# Designing an antibody against a NIPSNAP family protein

The target is a NIPSNAP family protein from Bowmanella denitrificans. The site is mostly helical, with a short stretch of loop, and the binder is an antibody Fv. Every structure and binding outcome here is a prediction, with no experimental measurement behind it.

Target sequence: MTITCFIRYRLDPAKLDSFRLYAQNWAQIIPACGGQLVGYFLPYEGCNVEGFGLISFASLAEYEAYRQRLKQDPAAKQNFKFAQQEGFILAEYRTFLEAEAQSYLSLVSAGQANDCRHL

Starting design: VH: EVQLVESGPSLVKPSQTLSLTCSVTGDSITSGYWNWIRKFPGNKLEFMGYINPFGYTYYKPSLKSRISITRDTSKNQYFLQLNSVTAEDTATYYCARTSINLIKSATIVSYWGQGTSVTVSS VL: DIQMTQTTSSLSASLGDGITISCRASQDVDDFLNWYQQKPDGTVKLLIYYASRLESGVPSRFSGSGSGTDYSLTISNLEQEDIATYFCQQFDTASQTFGGGTKLEIK

Predicted structure:
């Protein structure tokens, strides 16, 4: 069973480039701490104040272990301070969802045979 | 290798604006955080501010009303402008680049220029 | 601003000795602390970042330790090239601050 932490960010639209850098930093940090990063998603068309981050885990127990590793990781601590100092995140909301197994494509397996741009 | 060279006047009169240039080679100024740091007589160091890869600036609060940091990406240069100087602004001025040892947004400074001495006097 | 205090402004030691330089912060800086070396010619070099991590190219006789408000730089097996002023810097806040420096002399 796959659990996905769905993070919704309310962003300062004048600072989206800083949020992009924040997301790039997480791309290295989150896997090193045991999270399966699905992706970060930035505003593109329409709403200019919402971004999203999706991280998957095999269980809530693995999520809890990941949170402990994150709290101790120097790069994670500094990415958090970067966000605090530059102020591009105005609010953050988290929802934990069960991934439906037949619709869920991991980034490791999705690149070649199963790419479908119409979903 | 990243190299930073400060240039500008060595003498500025009180109430005038101090303007310095940092010329950068070996890296693009859009790839990191670029700082101004000064060393007073008596060897005290003061962080003044930085410009980030996207052109956003941070200034030390005590300087915020008088400082401006800008860049010219086509010349690979960034600049310090400090308005309304007094004798207390006499210092050696360094430009400096952050390292990416933890994350790209880190303020860990690892590349320093040689410094340029500026005296503020009548 | 966070005050960074290096109470020892000058140290003398012999070649081959070990020394420890102390740095105290006015509040917890959560290991966001660097150590720099300024040679007599004015050049500045990062030695230690994040309290204890050795910068690339820095000899292993340099080490950093501490946590919270109290941090130390240790130099073992002193060499002539270690004549310099050493200073700490906190980067826990965007308004970073430096210690006053500790000058090392080899006798």
């Amino acid at each position: 069973m796959t659990i996905t932490c769905f993070i919704r960010y309310r962003l300062d639209p004048a600072k989206l480039d800083s949020f992009r850098l924040y997301a790039q930093n997480w791309a290295q940090i989150i896997p090193a701490c045991g999270g399966q990063l699905v992706g970060y998603f930035l505003p593109y068309e329409g709403c200019n104040v919402e971004g999203f981050g999706l991280i998957s885990f095999a269980s809530l127990a693995e999520y809890e272990a990941y949170r402990q590793r994150l709290k101790q990781d120097p790069a994670a601590k500094q990415n958090f301070k970067f966000a605090q100092q530059e102020g591009f995140i105005l609010a953050e909301y988290r929802t934990f969802l069960e991934a439906e197994a037949q619709s869920y494509l991991s980034l490791v397996s999705a690149g070649q045979a199963n790419d479908c741009r119409h979903l | 290798e990243v190299q930073l060279v400060e240039s500008g006047p060595s003498l500025v009169k009180p109430s005038q604006t101090l303007s310095l240039t940092c010329s950068v080679t070996g890296d693009s100024i859009t790839s990191g955080y670029w700082n101004w740091i000064r060393k007073f007589p008596g060897n005290k160091l003061e962080f003044m501010g930085y410009i980030n890869p996207f052109g956003y600036t941070y200034y030390k609060p005590s300087l915020k009303s008088r400082i401006s940091i800008t860049r010219d990406t086509s010349k690979n240069q960034y600049f310090l402008q400090l308005n309304s100087v007094t004798a207390e602004d006499t210092a050696t001025y360094y430009c400096a680049r952050t390292s990416i040892n933890l994350i790209k947004s880190a303020t860990i400074v690892s590349y320093w220029g040689q410094g340029t001495s500026v005296t503020v006097s009548s | 601003d966070i005050q960074m205090t290096q109470t020892t402004s000058s140290l003398s030691a012999s070649l081959g000795d070990g020394i420890t330089i102390s740095c105290r912060a006015s509040q917890d800086v959560d290991d966001f602390l660097n150590w720099y070396q300024q040679k007599p010619d004015g050049t500045v070099k990062l030695l230690i970042y994040y309290a204890s991590r050795l910068e690339s190219g820095v000899p292993s006789r340099f080490s950093g330790s501490g946590s919270g408000t109290d941090y130390s730089l240790t130099i073992s097996n002193l060499e002539q090239e270690d004549i310099a002023t050493y200073f700490c810097q906190q980067f826990d806040t965007a308004s970073q601050t430096f210690g006053g420096g500790t000058k090392l002399e080899i006798k």

Numbering runs sequentially along each chain. Binder residues are marked heavy or light; all others belong to the target.

The site spans Ala14 to Asn25 on one side and Pro74 to Glu86 on the other. Initially, the heavy chain reaches both stretches, while the light chain lies along the second, with light Asp30 and light Asp92 forming salt bridges to Lys77 and Lys81. Each round is compared with the working design, the best so far.

## Round 1: heavy Ser105Arg, light Arg53Gly, light Phe91Tyr

Heavy Ser105 grazes Gln78, light Arg53 grazes Pro74, and light Phe91 rests against Gln78. If you tried these edits, what would you anticipate for binding?

Result: A predicted decline, so the edits are dropped. No reliable pose emerges. A long, charged arginine may fit poorly where serine sits, but any of the edits could be responsible.

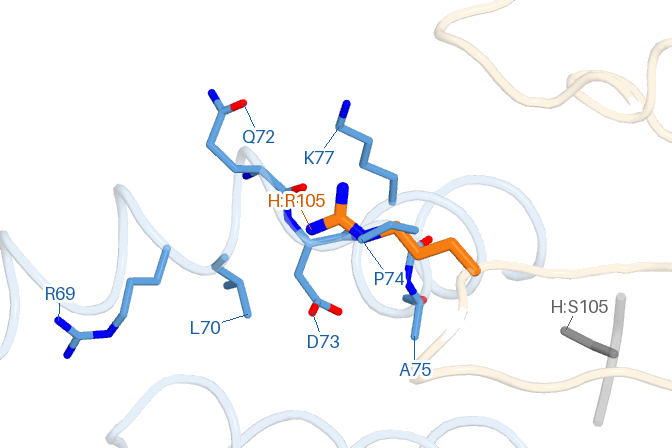
Heavy Ser105Arg overlaid on the earlier pose near Pro74, Ala75 and Lys77, with the old side chain gray, the new one orange and target residues blue. These views use one predicted model apiece and draw its polar contacts as dashes; the text follows the consensus of the predictions, so the two can differ.

## Round 2: heavy Tyr56Asn, light Gln96Arg

Heavy Tyr56 hydrogen-bonds to the Ala14 backbone, and light Gln96 has no lasting target contact. How is binding affected by these edits?

Result: Positively, in the prediction, and both enter the working design. Heavy Asn56 brushes Ser18 and Glu86, light Arg96 just reaches Gln85, and heavy Phe54 gains contact with Ser18. Arginine's reach or a less crowded heavy loop could help; this round cannot separate them.

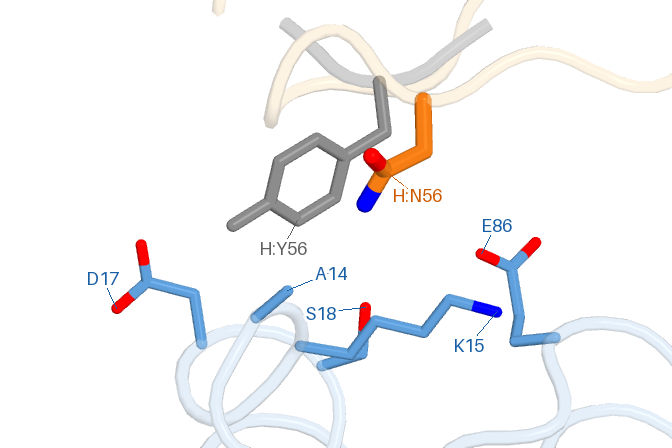
Heavy Tyr56Asn with Ala14, Ser18 and Glu86.

## Round 3: heavy Ile103Thr

Heavy Ile103 starts out against Ala75 but has no steady contact in the working design. Does a smaller, polar threonine leave binding unchanged?

Result: Yes, predicted binding is essentially unchanged, and the edit is not kept. Threonine also stays clear of the target, which probably explains the tolerance.

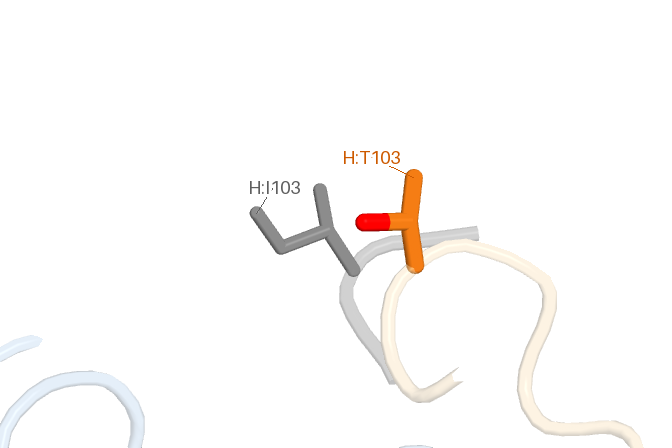
Heavy Ile103Thr, with no target residue close enough to draw.

## Round 4: heavy Phe54Gly, heavy Val109Thr

Heavy Phe54 lies against Asp17, Ser18 and Leu21, while heavy Val109 makes no consistent contact. After these edits, how well does the antibody bind?

Result: Less well than before, as modelled, and neither is kept. The complex has no dependable pose. Glycine removes the ring covering hydrophobic Leu21, making it the likelier culprit.

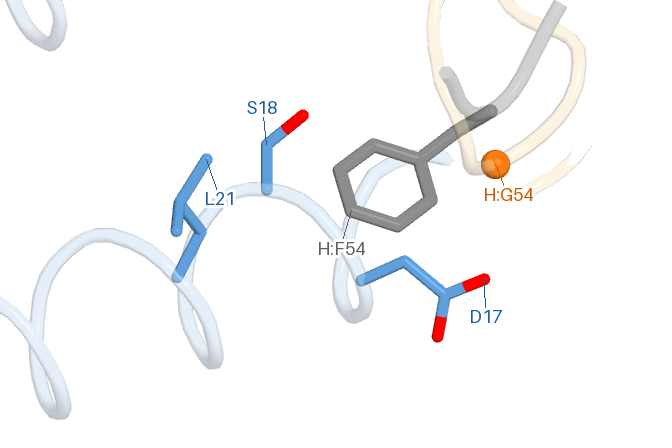
Heavy Phe54Gly with Asp17, Ser18 and Leu21.

## Round 5: heavy Phe54Arg, light Phe32Glu

Heavy Phe54 covers Asp17, Ser18 and Leu21, and light Phe32 nestles against Lys77, Gln78 and Lys81. If you tried charged residues at both positions, what would you anticipate?

Result: A steep predicted decline, with no trustworthy pose, so both are discarded. The new charges look complementary to Asp17 and the lysines, but they probably cannot replace the rings' packing. Lysine's long hydrocarbon stem makes a good surface for a ring.

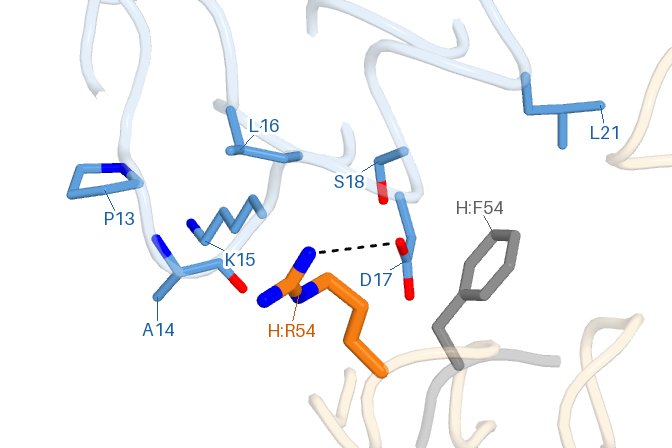
Heavy Phe54Arg with target residues including Asp17, Ser18 and Leu21.

## Round 6: heavy Asn52Gln, heavy Ser105Tyr, light Phe32Trp

Heavy Asn52 hydrogen-bonds to Glu86, heavy Ser105 now sits against Pro74, and light Phe32 contacts Lys77, Gln78 and Lys81. How is binding affected by enlarging all three?

Result: Very negatively, by prediction, and the working design stands. The pose is uncertain. Extra bulk may crowd the interface or misplace the hydrogen bond, though no edit can be singled out.

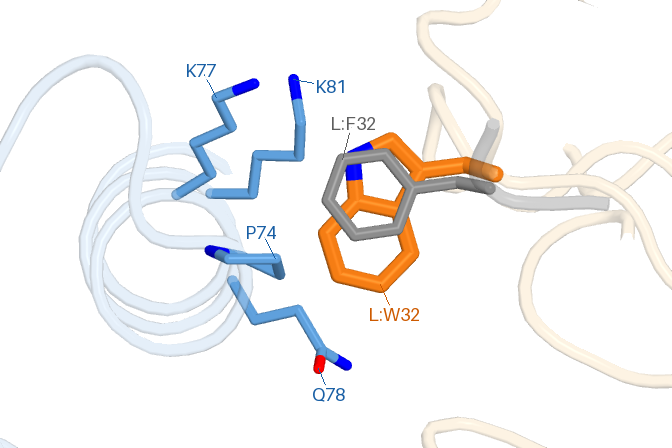
Light Phe32Trp overlaid on the earlier pose, with Pro74, Lys77, Gln78 and Lys81.

## Round 7: heavy Tyr33Ala, heavy Asn56Glu, light Arg96Val

These positions touch the target only lightly: heavy Tyr33 at Phe82 and Glu86, heavy Asn56 at Ser18 and Glu86, and light Arg96 at Gln85. Do the edits leave binding unchanged?

Result: No, predicted binding falls sharply, and they are dropped. No convincing pose is found. Alanine and valine give up reach and hydrogen-bonding groups, and glutamate may repel Glu86; any of these could contribute.

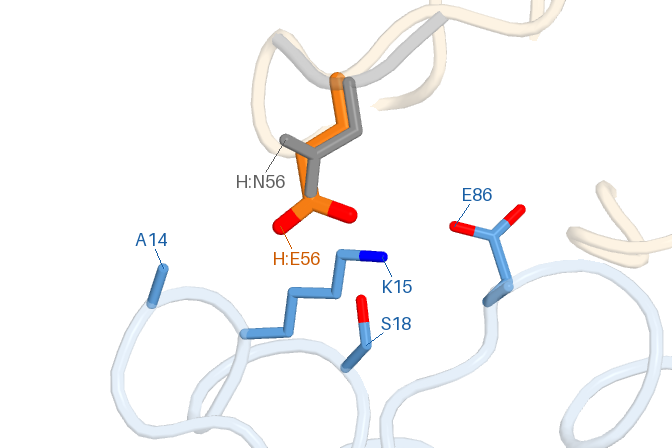
Heavy Asn56Glu overlaid on the earlier pose, with Ala14, Lys15, Ser18 and Glu86.

## Round 8: heavy Phe54Gln

This edit alone replaces the ring against Asp17, Ser18 and Leu21 with a neutral, polar side chain. Afterward, how well does the antibody bind?

Result: Far less well, as computed, so heavy Phe54 stays. This change is enough to leave the pose unresolved, suggesting that the patch needs a flat, nonpolar partner.

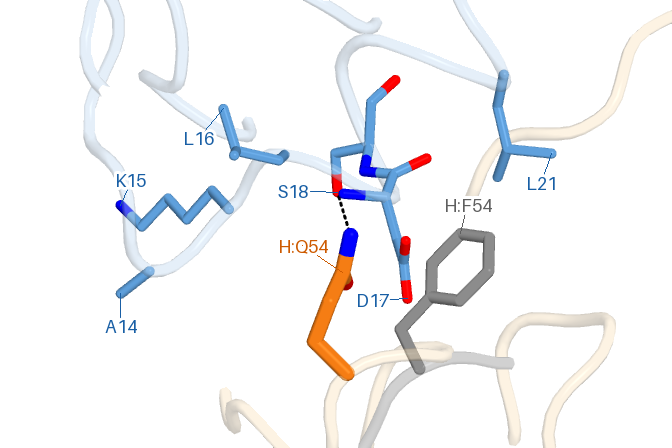
Heavy Phe54Gln with target residues including Asp17, Ser18 and Leu21.

## Round 9: heavy Ala106Val

Heavy Ala106 makes glancing contact with Gln78. If you tried the larger valine, what would you anticipate?

Result: Essentially no predicted change, and the edit is set aside. Heavy Val106 hydrogen-bonds to Gln78 through its backbone, but a new bond need not bring a net gain, since it may merely replace one to water.

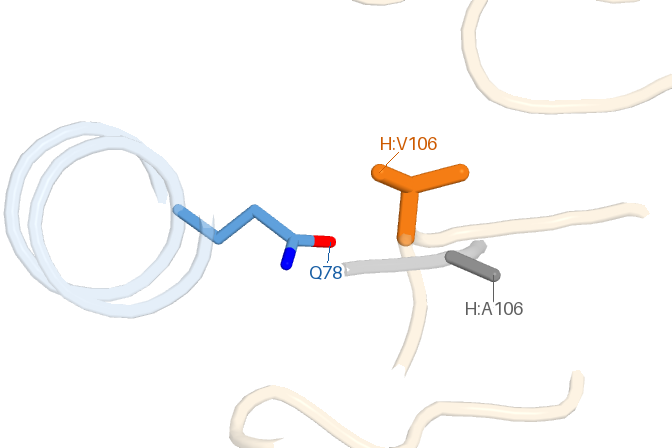
Heavy Ala106Val with Gln78.

## Round 10: heavy Val109Thr

Heavy Val109, in CDR-H3, has no persistent target contact. How is binding affected by threonine, which is similar in shape but carries a hydroxyl?

Result: Very positively, in the prediction, and the edit joins the working design. Threonine makes no steady contact either, so contacts do not explain the gain; an effect on loop shape is possible. This points to heavy Phe54Gly as the problem in round 4.

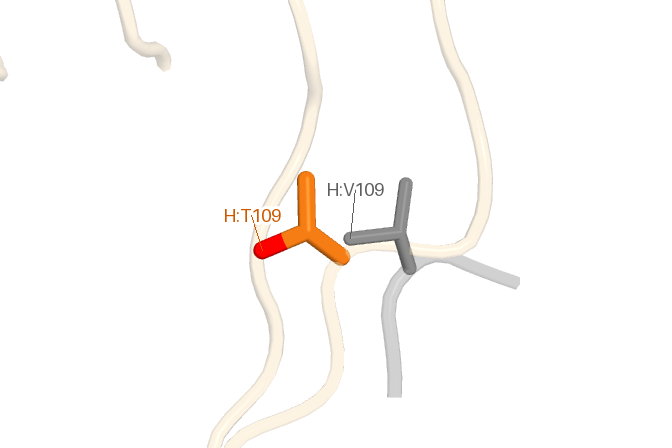
Heavy Val109Thr, with no target residue close enough to draw.

## Round 11: heavy Asn56Ser, light Phe32Thr

Heavy Asn56 now skims Ala14, Lys15 and Ser18, while light Phe32 spans Lys77, Gln78 and Lys81. Do these smaller replacements leave binding unchanged?

Result: No, modelled binding drops greatly, and both are rejected. Heavy Ser56 loses touch, and light Thr32 reaches only Lys81. Light Asp30 gains a salt bridge to Lys81 but stops packing against Lys77, while heavy Leu102 meets Asn79 and heavy Ala106 meets Pro74. These gains apparently cannot compensate, with the missing ring a likely but unisolated cause.

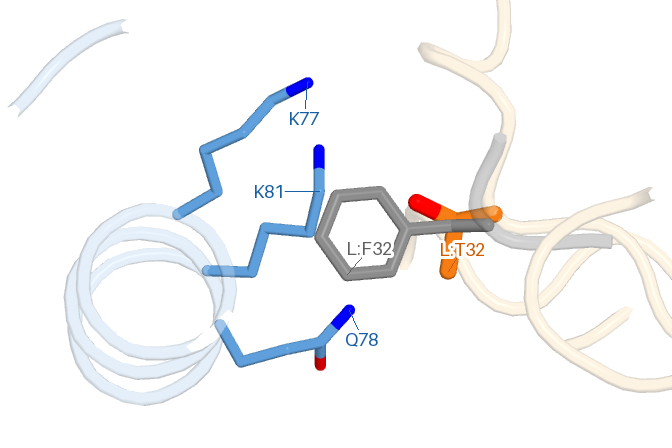
Light Phe32Thr with Lys77, Gln78 and Lys81.

## Round 12: heavy Ile103Thr, heavy Ala106Val, light Val29Ile

None of the original residues holds a steady contact in the working design. After these edits, how well does the antibody bind?

Result: Better than before, by prediction, and all three are carried forward. Heavy Val106 settles against Pro74 and Ala75, a nonpolar patch suited to valine; the other two remain off the target. Light Asp30 loses packing with Lys77, as does light Tyr50 with Pro74. Both heavy edits were neutral alone, so the gain may reflect their combination, the light edit or the presence of heavy Thr109.

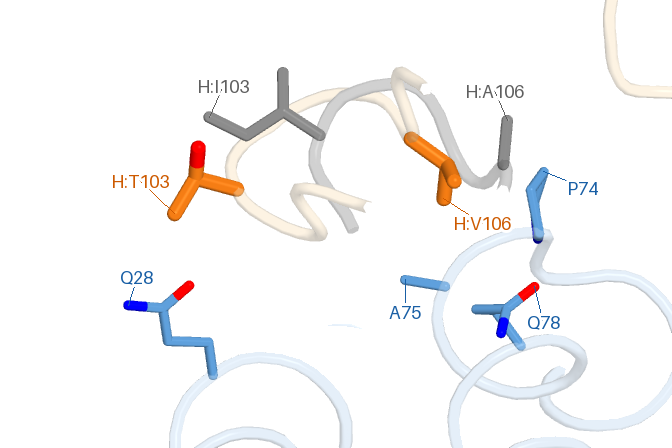
Heavy Ile103Thr and heavy Ala106Val with Gln28, Pro74, Ala75 and Gln78.

## Round 13: heavy Tyr50Val, heavy Thr103Ile

Heavy Tyr50 leans on Glu86 and hydrogen-bonds to it, while heavy Thr103 has no stable contact. If you tried these edits, what would you anticipate?

Result: A large predicted decline, so neither is kept. Neither new residue holds onto the target, although heavy Leu102 picks up Ala75. Valine lacks tyrosine's reach and hydroxyl, so losing the Glu86 contact is the likelier cause.

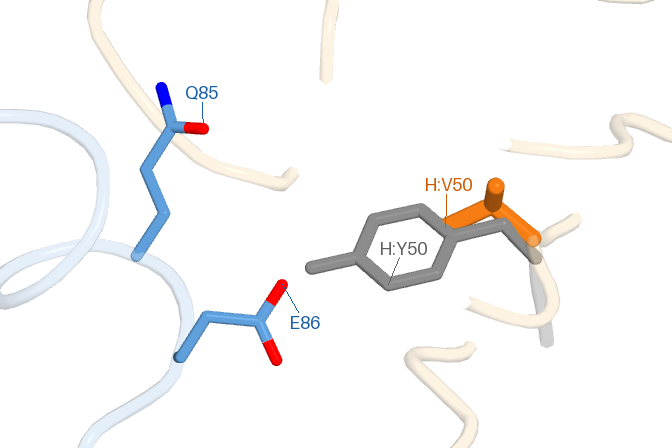
Heavy Tyr50Val with Gln85 and Glu86.

## Round 14: light Arg96Gln

Light Arg96 now hydrogen-bonds to Gln85. How is binding affected by restoring the original glutamine?

Result: Very negatively, as modelled, and arginine stays. No reliable pose remains. The shorter glutamine probably cannot reach Gln85, which also supports a role for arginine in the round 2 gain.

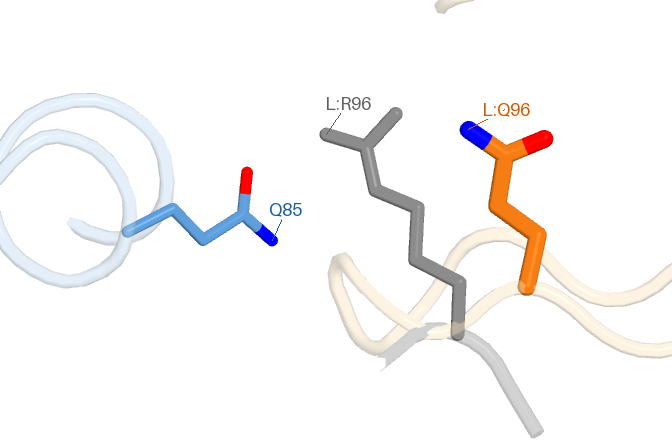
Light Arg96Gln with Gln85.

## Round 15: heavy Tyr33Glu, heavy Phe54Trp, heavy Ile100Tyr

Heavy Tyr33 presses against and hydrogen-bonds to Glu86, heavy Phe54 covers Asp17, Ser18 and Leu21, and heavy Ile100 contacts Gln78. Do these edits leave binding unchanged?

Result: No, predicted binding goes down steeply, and they are discarded. The antibody adopts a different pose: heavy Glu33 has no steady contact, heavy Trp54 meets Gln24 and Ala27, and heavy Tyr100 meets Gln28, Ala32 and Ala75. Repulsion from Glu86 or the added bulk may disfavor the original fit.

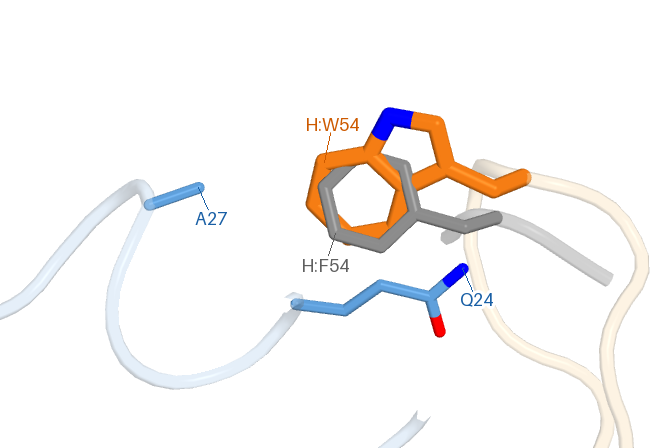
Heavy Phe54Trp with Gln24 and Ala27, the earlier binder overlaid on the variant's pose.

## Round 16: heavy Phe54Gly

Heavy Phe54 still rests on Asp17, Ser18 and Leu21. After this edit alone, how well does the antibody bind?

Result: Much less well, by prediction, so the ring stays. Glycine only grazes Asp17 and Leu21, and heavy Tyr33 loses its hold on Glu86. Heavy Asn52 bonds to Ser18, heavy Asn56 bonds to the Ala14 backbone and heavy Leu102 meets Ala75, but these evidently cannot replace the lost interactions.

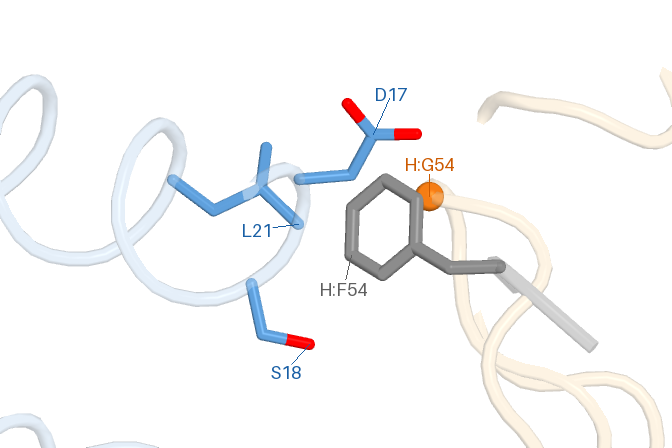
Heavy Phe54Gly with Asp17, Ser18 and Leu21.

## The best design and what the predictions favor

The best design, from round 12, carries heavy Tyr56Asn, Ile103Thr, Ala106Val and Val109Thr, plus light Val29Ile and Gln96Arg. Its predicted binding is far better than the starting design's, and its modelled interface is moderately confident.

Final design: VH: EVQLVESGPSLVKPSQTLSLTCSVTGDSITSGYWNWIRKFPGNKLEFMGYINPFGNTYYKPSLKSRISITRDTSKNQYFLQLNSVTAEDTATYYCARTSINLTKSVTITSYWGQGTSVTVSS VL: DIQMTQTTSSLSASLGDGITISCRASQDIDDFLNWYQQKPDGTVKLLIYYASRLESGVPSRFSGSGSGTDYSLTISNLEQEDIATYFCQQFDTASRTFGGGTKLEIK

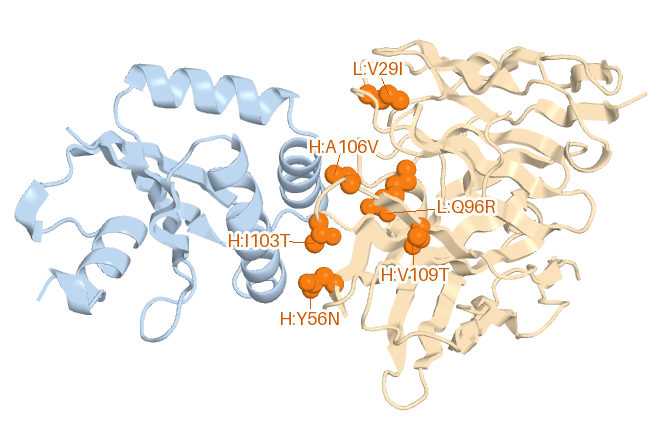
The whole final complex, target pale blue and binder pale orange, with side chains that differ from the start as orange spheres.

The predictions favor phenylalanine at heavy 54, over Asp17, Ser18 and Leu21, and at light 32, against Lys77, Gln78 and Lys81. The evidence is firmer for heavy 54, since light 32 was never changed alone.

They also favor hydrogen-bond donors that reach the target: heavy Tyr33, Tyr50 and Asn52 for Glu86, and light Arg96 for Gln85. Light Asp30 and Asp92 pair with the lysines, although neither was edited. Medium-sized nonpolar side chains complete the fit, with heavy Ile100 and Leu102 against Gln78 and heavy Val106 over Pro74 and Ala75. Threonine is strongly favored at heavy 109, despite making no steady contact.

The changes to avoid, on these predictions, are replacing either phenylalanine, even with tryptophan, and shortening the side chains that reach Gln85 and Glu86. Acidic residues near Glu86 and bulky ones at heavy 105 also look unfavorable, though they appear only alongside other edits.